# Reading a minibinder's interface with hemerythrin

A tyrosine sits on one of hemerythrin's helices, offering both an aromatic ring and a polar hydroxyl, with small hydrophobic residues to one side and polar ones to the other. This protein, from Paramagnetospirillum kuznetsovii, is our target, and the starting design is a helical minibinder of 76 residues.

Target sequence: MQSIQWDPSFSVGIAKLDDDHKKLIQLINSLYEAWNLGKDGLVIGSLFDALQVYTDSHFQREEAVLLALEYDRMPQQQHAHACLVGALQNFRTRYLAGGQATKPTAEMNAFLRSWLLDHILTEDLMYRALLASPESLALFDPYRLDL

Starting binder: SSELAVRRFERDANLMIRVAARSSPELAEQLRQILARFKAEYERLRATMSFRDVFDRVMEYNSQLDEKYWRWFQSQ

The predicted pose of the binder on its target:
């Protein structure tokens, strides 16, 4: 089992967005476990549906924060998010076709880990310094999401 | 802009509703009712809402949708 553990270095500095990432980690780990246990395609499909729902919701919250900050790389962030959603949908189609779940392979496990961690480490950390700046913290201090 | 934030929220809410309908028409209807309340509130108050006001309402309704879906999902 290729579980992902939360690491403090994954934090983007806003508790609600960090909680989103933790929830996504939980869903990916549950998907790994369900595959390893040979759960049927309805269970696997349900986990994929939840993963897609929370991915979209997380991206919405993240983009709402970045819009409030007038983040100048917003088009790049939105494009990266669209690509990640598309990659997740393609992955689902490839490995859950015909109502049957394919047993996990090293490729499938590496995809889900990379999909989440590359999002955090390549896109989200680009705005982390902006969110952590004294100017941004002062702007958002009475408005911290779930603080 | 406020219109962009609202359009994104509505698009994502509708996607959540479509996904929910695969498994629970009842959940999908409850989610539709939450989205409808947001749209009615926004239409009524949009002329007086700042971007900060819109941001707050989008985040509040997004949290309501997420909580409803998460509670349903965990009860399965």
């Amino acid at each position: 089992m290729q579980s992902i553990q939360w690491d403090p270095s994954f934090s983007v500095g806003i508790a609600k967005l960090d909680d989103d990432h933790k929830k996504l980690i939980q869903l990916i780990n549950s998907l790994y476990e369900a595959w390893n246990l040979g759960k049927d395609g309805l269970v696997i499909g349900s986990l994929f549906d939840a993963l897609q729902v929370y991915t979209d919701s997380h991206f919405q919250r993240e983009e709402a924060v970045l819009l409030a900050l007038e983040y100048d790389r917003m088009p790049q962030q939105q494009h990266a998010h669209a690509c990640l959603v598309g990659a997740l949908q393609n992955f689902r189609t490839r490995y859950l076709a015909g109502g049957q779940a394919t047993k996990p392979t090293a490729e499938m496990n590496a995809f889900l880990r990379s999909w989440l961690l590359d999002h955090i480490l390549t896109e989200d950390l680009m705005y982390r310094a902006l969110l952590a700046s004294p100017e941004s913290l002062a702007l958002f201090d009475p408005y911290r999401l779930d603080l | 802009s406020s219109e962009l934030a609202v359009r994104r929220f509505e698009r994502d809410a509708n996607l959540m509703i479509r996904v929910a309908a695969r498994s629970s028409p009842e959940l999908a209807e409850q989610l539709r009712q939450i989205l409808a309340r947001f749209k009615a509130e926004y239409e009524r108050l949009r002329a007086t809402m700042s971007f900060r006001d819109v941001f707050d309402r989008v985040m509040e309704y997004n949290s309501q949708l997420d909580e409803k879906y998460w509670r349903w999902f965990q009860s399965q």

Every structure and binding outcome here is computed, not measured. The tyrosine is target Y54, and the binder meets the surrounding surface with its first and third helices. Edits are always in the binder, and each mutant is built from and compared with the working design, the best one so far.

## Around target Y54 and V53

How does D66→N affect complex formation?

Prediction: Complex formation is strongly disfavoured. Binder D66, on helix 3, rests against target Y54 and shares a backbone hydrogen bond with it, while also hydrogen bonding to S57 and forming a salt bridge with R61. With asparagine, no reliable binding arrangement emerges. The side chains are nearly the same shape, so the lost negative charge is the likely cause. D66 stays.

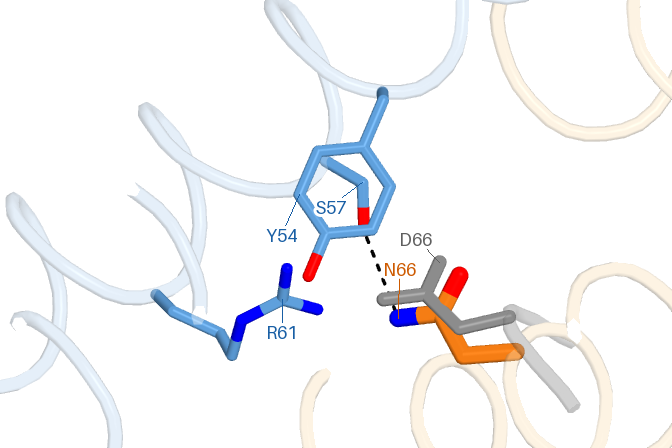
D66→N beside target Y54, S57 and R61, with the old side chain gray, the new one orange and target residues blue. Here and below, any dashes link polar atoms that lie close in one sampled model; the discussion ignores those that don't recur across predictions.

Suppose we swap in M16→T. Is that an upgrade?

Prediction: Yes, a large one. On helix 1, both methionine and threonine touch target V53, but new contacts appear elsewhere: binder L4 reaches target L67, and binder D12 meets target D56 and hydrogen bonds to the backbone of S57. The shorter side chain may let the helix settle more snugly. T16 joins the working design.

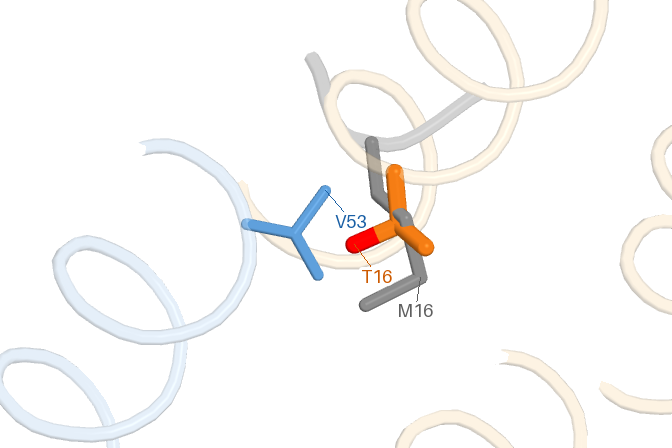
M16→T next to target V53.

## The target's A64 patch and its polar neighbours

What do R52→K and F55→R together do to binding?

Prediction: They weaken it severely. On helix 3, binder R52 hydrogen bonds to the backbone of target L139, and binder F55 nestles among target A64, V65, F140 and Y143. The mutant has no dependable docked structure. A charge in that hydrophobic patch is the natural suspect, though this pair cannot separate the edits. Neither is kept.

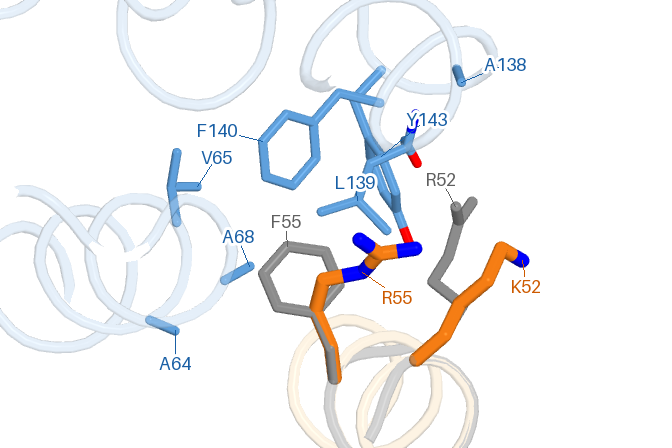
F55→R and R52→K overlaid on the earlier design's pose, near target A64, V65, L139, F140 and Y143.

Do A5→L and N62→R give better affinity than the working design has?

Prediction: Yes, better affinity. On helix 1, binder A5 only grazes target Q60 and L67, whereas leucine sits against A64 and L67. On helix 3, binder N62 hydrogen bonds to target S57 and R61. Arginine keeps the S57 bond and lies along S57 and Q60, giving up R61. Binder D12 loses its recent contacts. Fuller packing at either position could explain the gain, and both edits are carried forward.

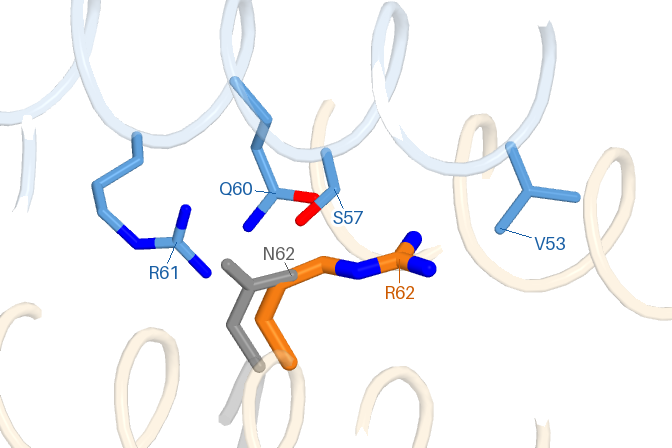
N62→R among target V53, S57, Q60 and R61.

Is R8→Y a good idea or a bad one for binding?

Prediction: Neither, really, as binding holds steady. Binder R8, on helix 1, forms a salt bridge with target E63. Tyrosine hydrogen bonds to target Q78 instead, and binder R11 takes over the bridge, which may compensate. We keep R8.

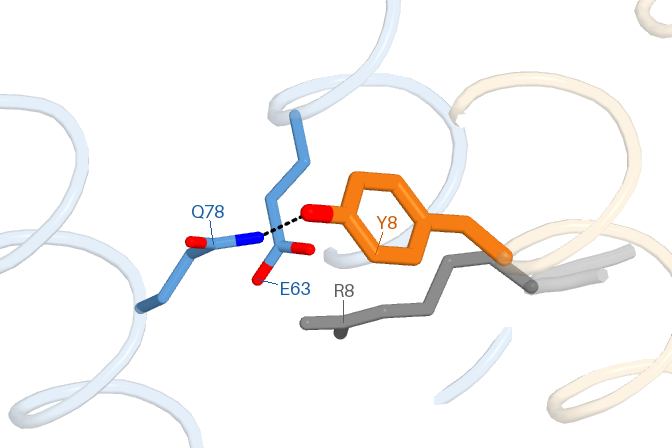
R8→Y with target E63 and Q78.

## Along the target helix from D49 to R61

Is the mutant with D66→L and Y69→S better, worse or the same?

Prediction: Much worse. Leucine cannot reproduce the side-chain bonds from binder D66 to target S57 and R61. Serine, a turn further along helix 3, lacks the ring that binder Y69 spreads over target A50, V53 and Y54. No convincing complex emerges, and either loss could be responsible. Both edits are dropped.

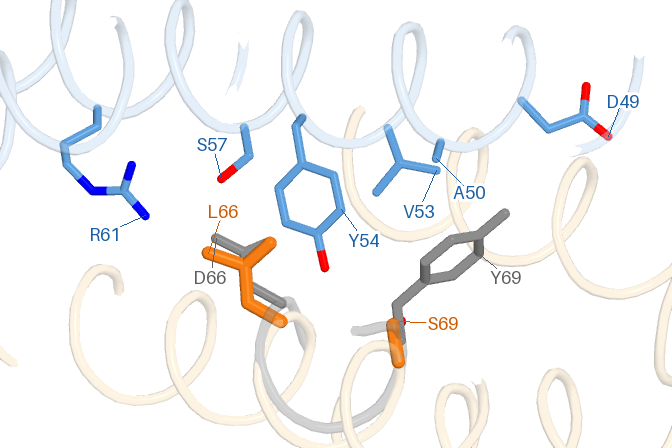
D66→L and Y69→S overlaid on the earlier design's pose, facing target A50, V53, Y54, S57 and R61.

How does complex formation respond to R22→Y?

Prediction: It is disfavoured. Binder R22, on helix 1, lies against target D49 and forms a salt bridge with it, despite the like charge of target R92 nearby. Tyrosine merely brushes D49, and binder W70 loses touch with target Q26. The bridge seems worth more than relief from that repulsion, so R22 stays.

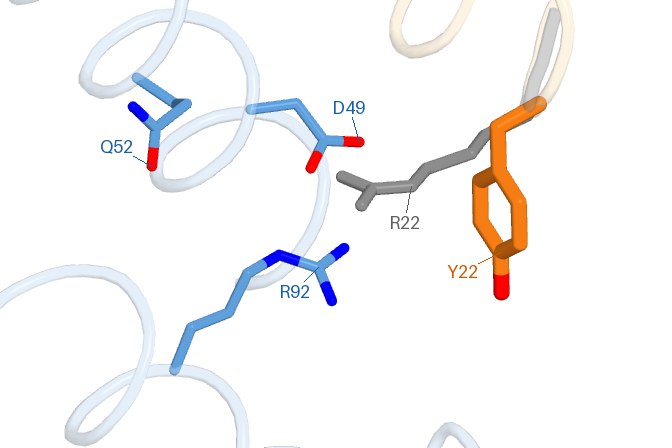
R22→Y near target D49, Q52 and R92.

Would swapping in D66→M and F73→Q be an upgrade?

Prediction: No, a steep downgrade. Methionine removes the charge that pairs binder D66 with target R61. Glutamine puts a polar group where binder F73, late in helix 3, covers target L27, S46, L47 and A50. The mutant finds no trustworthy fit and is set aside. Since changing D66 alone can have that effect, we learn little about F73.

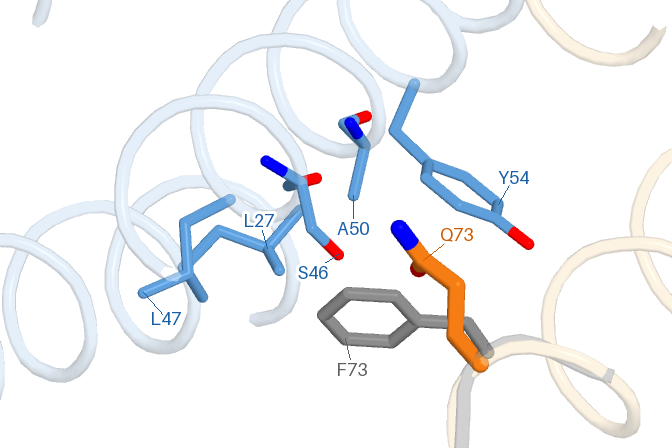
F73→Q overlaid on the earlier design's pose, with target L27, S46, L47, A50 and Y54.

## The edge near target L139 and L67

What does R52→H do to binding?

Prediction: Nothing notable. The hydrogen bond from binder R52 to the backbone of target L139 gives way to a glancing contact. That bond probably contributes little, and the working design is unchanged.

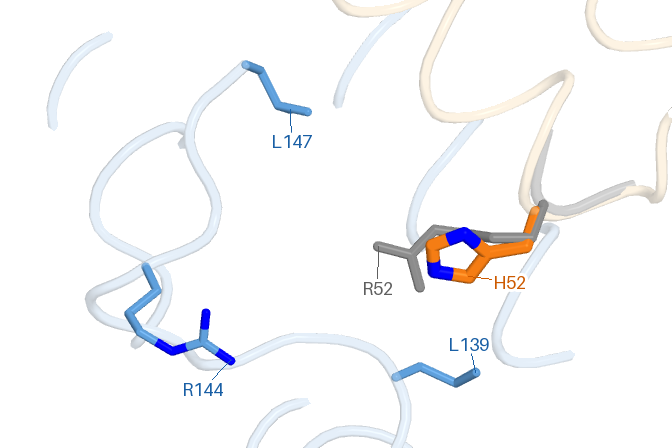
R52→H near target L139, R144 and L147.

Do S1→T and R52→K improve affinity?

Prediction: No, affinity is about equal. At the binder's tip, serine and threonine both just skim target L67. Lysine loses the L139 bond and finds no lasting partner, while binder R8 picks up target Q60. Neither edit is adopted, but lysine's harmlessness here points to F55→R as the likelier problem in the earlier pair.

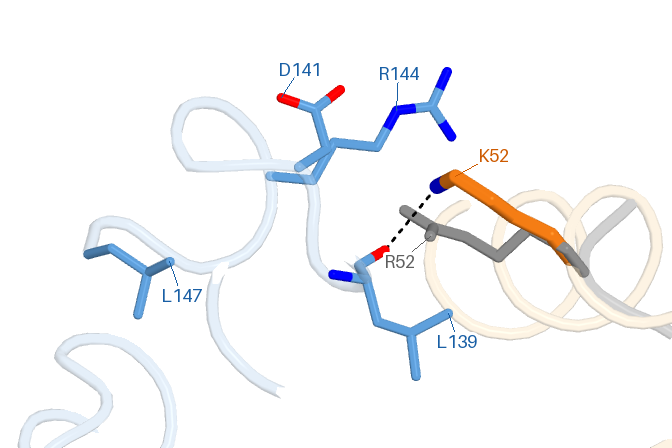
R52→K near target L139, D141, R144 and L147.

What about F51→E: good idea or bad?

Prediction: Bad idea, as binding drops. Binder F51, on helix 3, leans on target L67 and A68. Glutamate holds no steady contact, and binder L5 also slips off L67. These nonpolar target residues offer nothing to pair with a charge, which plausibly explains the drop. F51 stays.

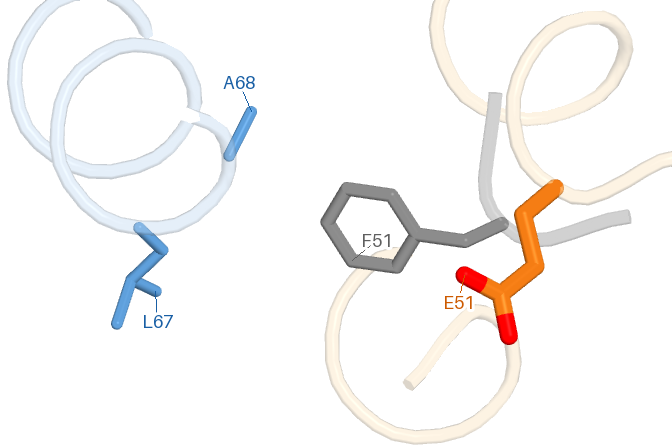
F51→E beside target L67 and A68.

## Target V53, Y54 and the binder's far side

Is the T16→I and Y69→W mutant better, worse or the same?

Prediction: Far worse. Binder I16 still touches target V53, and binder W69 still covers target A50, V53 and Y54. Binder R8 and R62 gain interactions with target Q60, but binder D66 no longer rests against Y54. The contacts hardly explain so large a fall. Extra bulk around V53 may be the trouble, from either edit or both, and neither is kept.

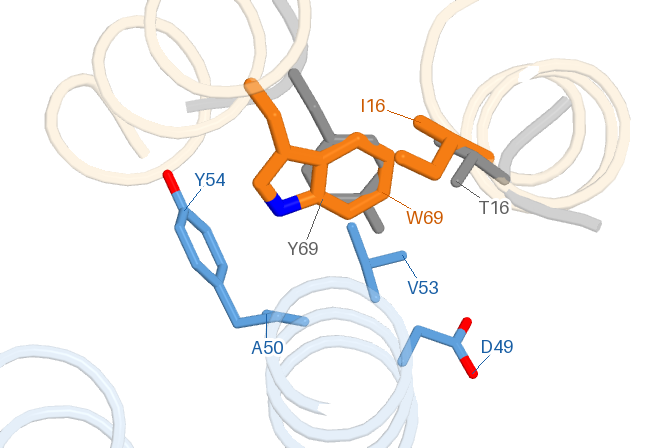
Y69→W and T16→I around target D49, A50, V53 and Y54.

What happens to complex formation with F51→G and D66→R?

Prediction: It is heavily disfavoured, with no credible docking. Glycine removes the ring that meets target L67 and A68, and it can destabilise a helix. Arginine puts a positive charge opposite target R61, where aspartate forms a salt bridge. Both are plausible causes, and both edits are discarded.

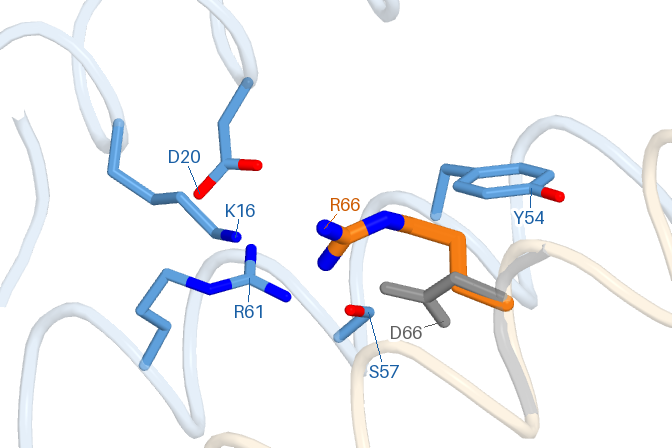
D66→R overlaid on the earlier design's pose, near target K16, D20, Y54, S57 and R61.

Suppose we try R46→K. Is that an upgrade?

Prediction: No, more of a wash. Binder position 46 is on helix 2, and neither side chain makes lasting contact with the target. The charge is also preserved, so little change makes sense. R46 remains.

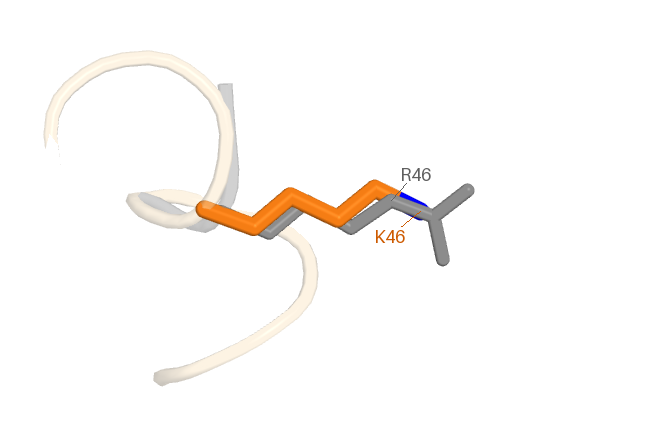
R46→K, with no target residue close enough to draw.

## From target A50 to Q60

What do V19→I and F73→Y do to binding?

Prediction: Binding holds steady. On helix 1, isoleucine keeps valine's contacts with target D49 and V53 and adds Q52. Binder Y73 retains target A50 but lets go of L27, S46 and L47. Elsewhere, binder R8 gains target Q60, R62 loses its hydrogen bond to target S57, and W70 leaves target Q26. Gains and losses may cancel, and we keep V19 and F73.

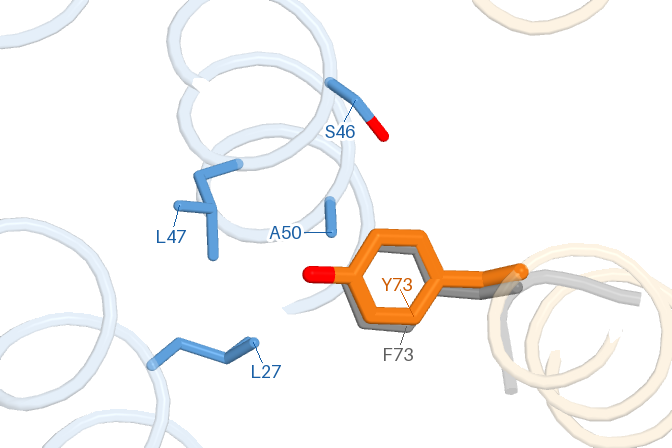
F73→Y facing target L27, S46, L47 and A50.

Does R62→Y give better affinity?

Prediction: No, much poorer affinity. Tyrosine lies against target S57, Q60 and R61 without arginine's hydrogen bond to S57. Binder F51 also loses target L67, and binder Y69 loses target Y54. The previous mutant sheds that same hydrogen bond with no net cost, so a likelier explanation is that the rigid ring unsettles helix 3. R62 stays.

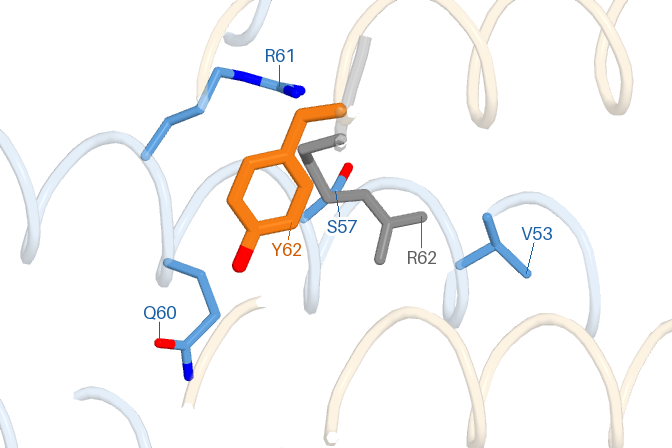
R62→Y among target V53, S57, Q60 and R61.

Are D12→S and R71→D a good idea or a bad one?

Prediction: Neither, with binding about level. On helix 1, binder D12 is only loosely in touch with target D56 and Q60, while serine hydrogen bonds to D56 and sits against Q60. Binder R8 adds a salt bridge to target D56 and closer contact with Q60 and E63, but binder L5 loses target L67 and R62 loses Q60. Position 71, on helix 3, has no steady partner either way. This looks like an even trade, and neither edit is adopted.

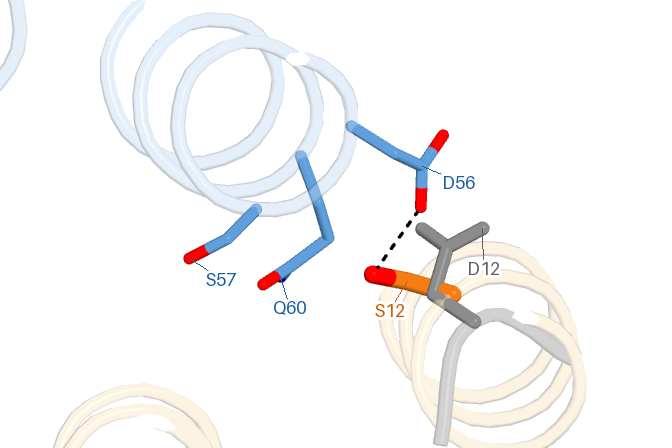
D12→S beside target D56, S57 and Q60.

Is the mutant with F9→A and Y69→V better, worse or the same?

Prediction: Much worse. On helix 1, alanine gives up binder F9's contact with target Q60. Binder V69 reaches target V53 and Y54 but no longer A50. Binder F51 loses target L67, and W70 loses its backbone hydrogen bond with Y54. New contacts from binder V19 to target Q52 and binder S23 to target D49 apparently cannot compensate. Either missing ring could matter, and both edits are dropped.

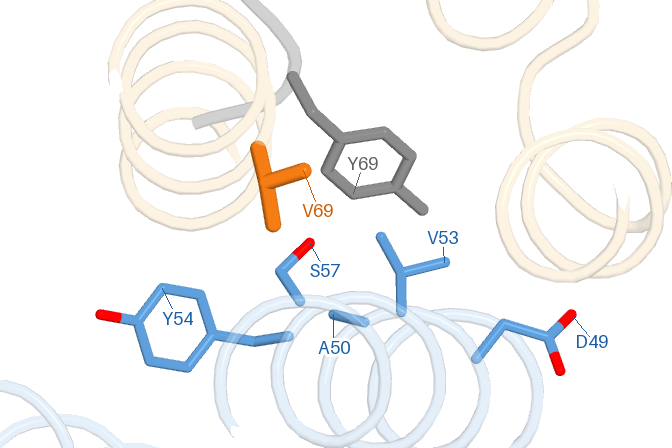
Y69→V near target D49, A50, V53, Y54 and S57.

## What this hemerythrin surface asks for

The best design overall carries A5→L, M16→T and N62→R. It is predicted to bind far better than the start, with a confidently modelled interface.

Final binder: SSELLVRRFERDANLTIRVAARSSPELAEQLRQILARFKAEYERLRATMSFRDVFDRVMEYRSQLDEKYWRWFQSQ

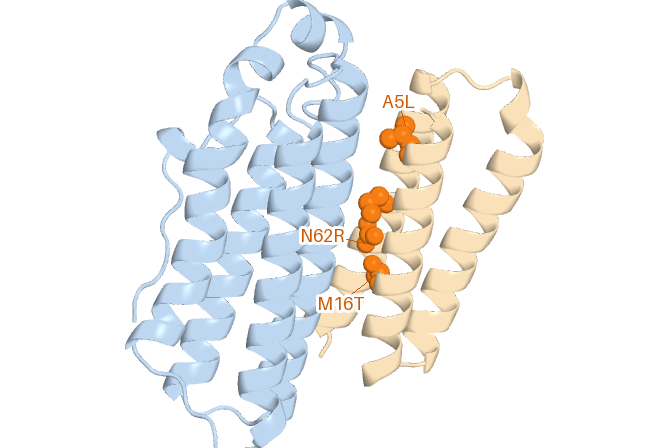
The final complex, with the target pale blue, the binder pale orange and side chains that differ from the start shown as orange spheres.

The predictions favour aspartate at binder position 66, facing target Y54, S57 and R61. Even asparagine is strongly disfavoured there. They also favour arginine at 22 opposite target D49, and threonine over methionine at 16 against target V53. Leucine at 5 and arginine at 62 are favoured as a pair.

Around those positions, the modelled interface relies on hydrophobic side chains. Binder F51 and F55 cover the patch around target A64, V65, L67 and A68, while Y69, W70 and F73 span the surface from target Y54 to L27. The case for Y69 and F55 comes only from paired edits, and W70 is untested. Binder positions 1, 8, 12, 46, 52 and 71 appear tolerant of the changes tried, as does the combination of I19 and Y73.

The predictions argue against removing the negative charge at 66, putting a charge at 51 or probably 55, placing tyrosine at 22 or 62, and enlarging 16 and 69 together.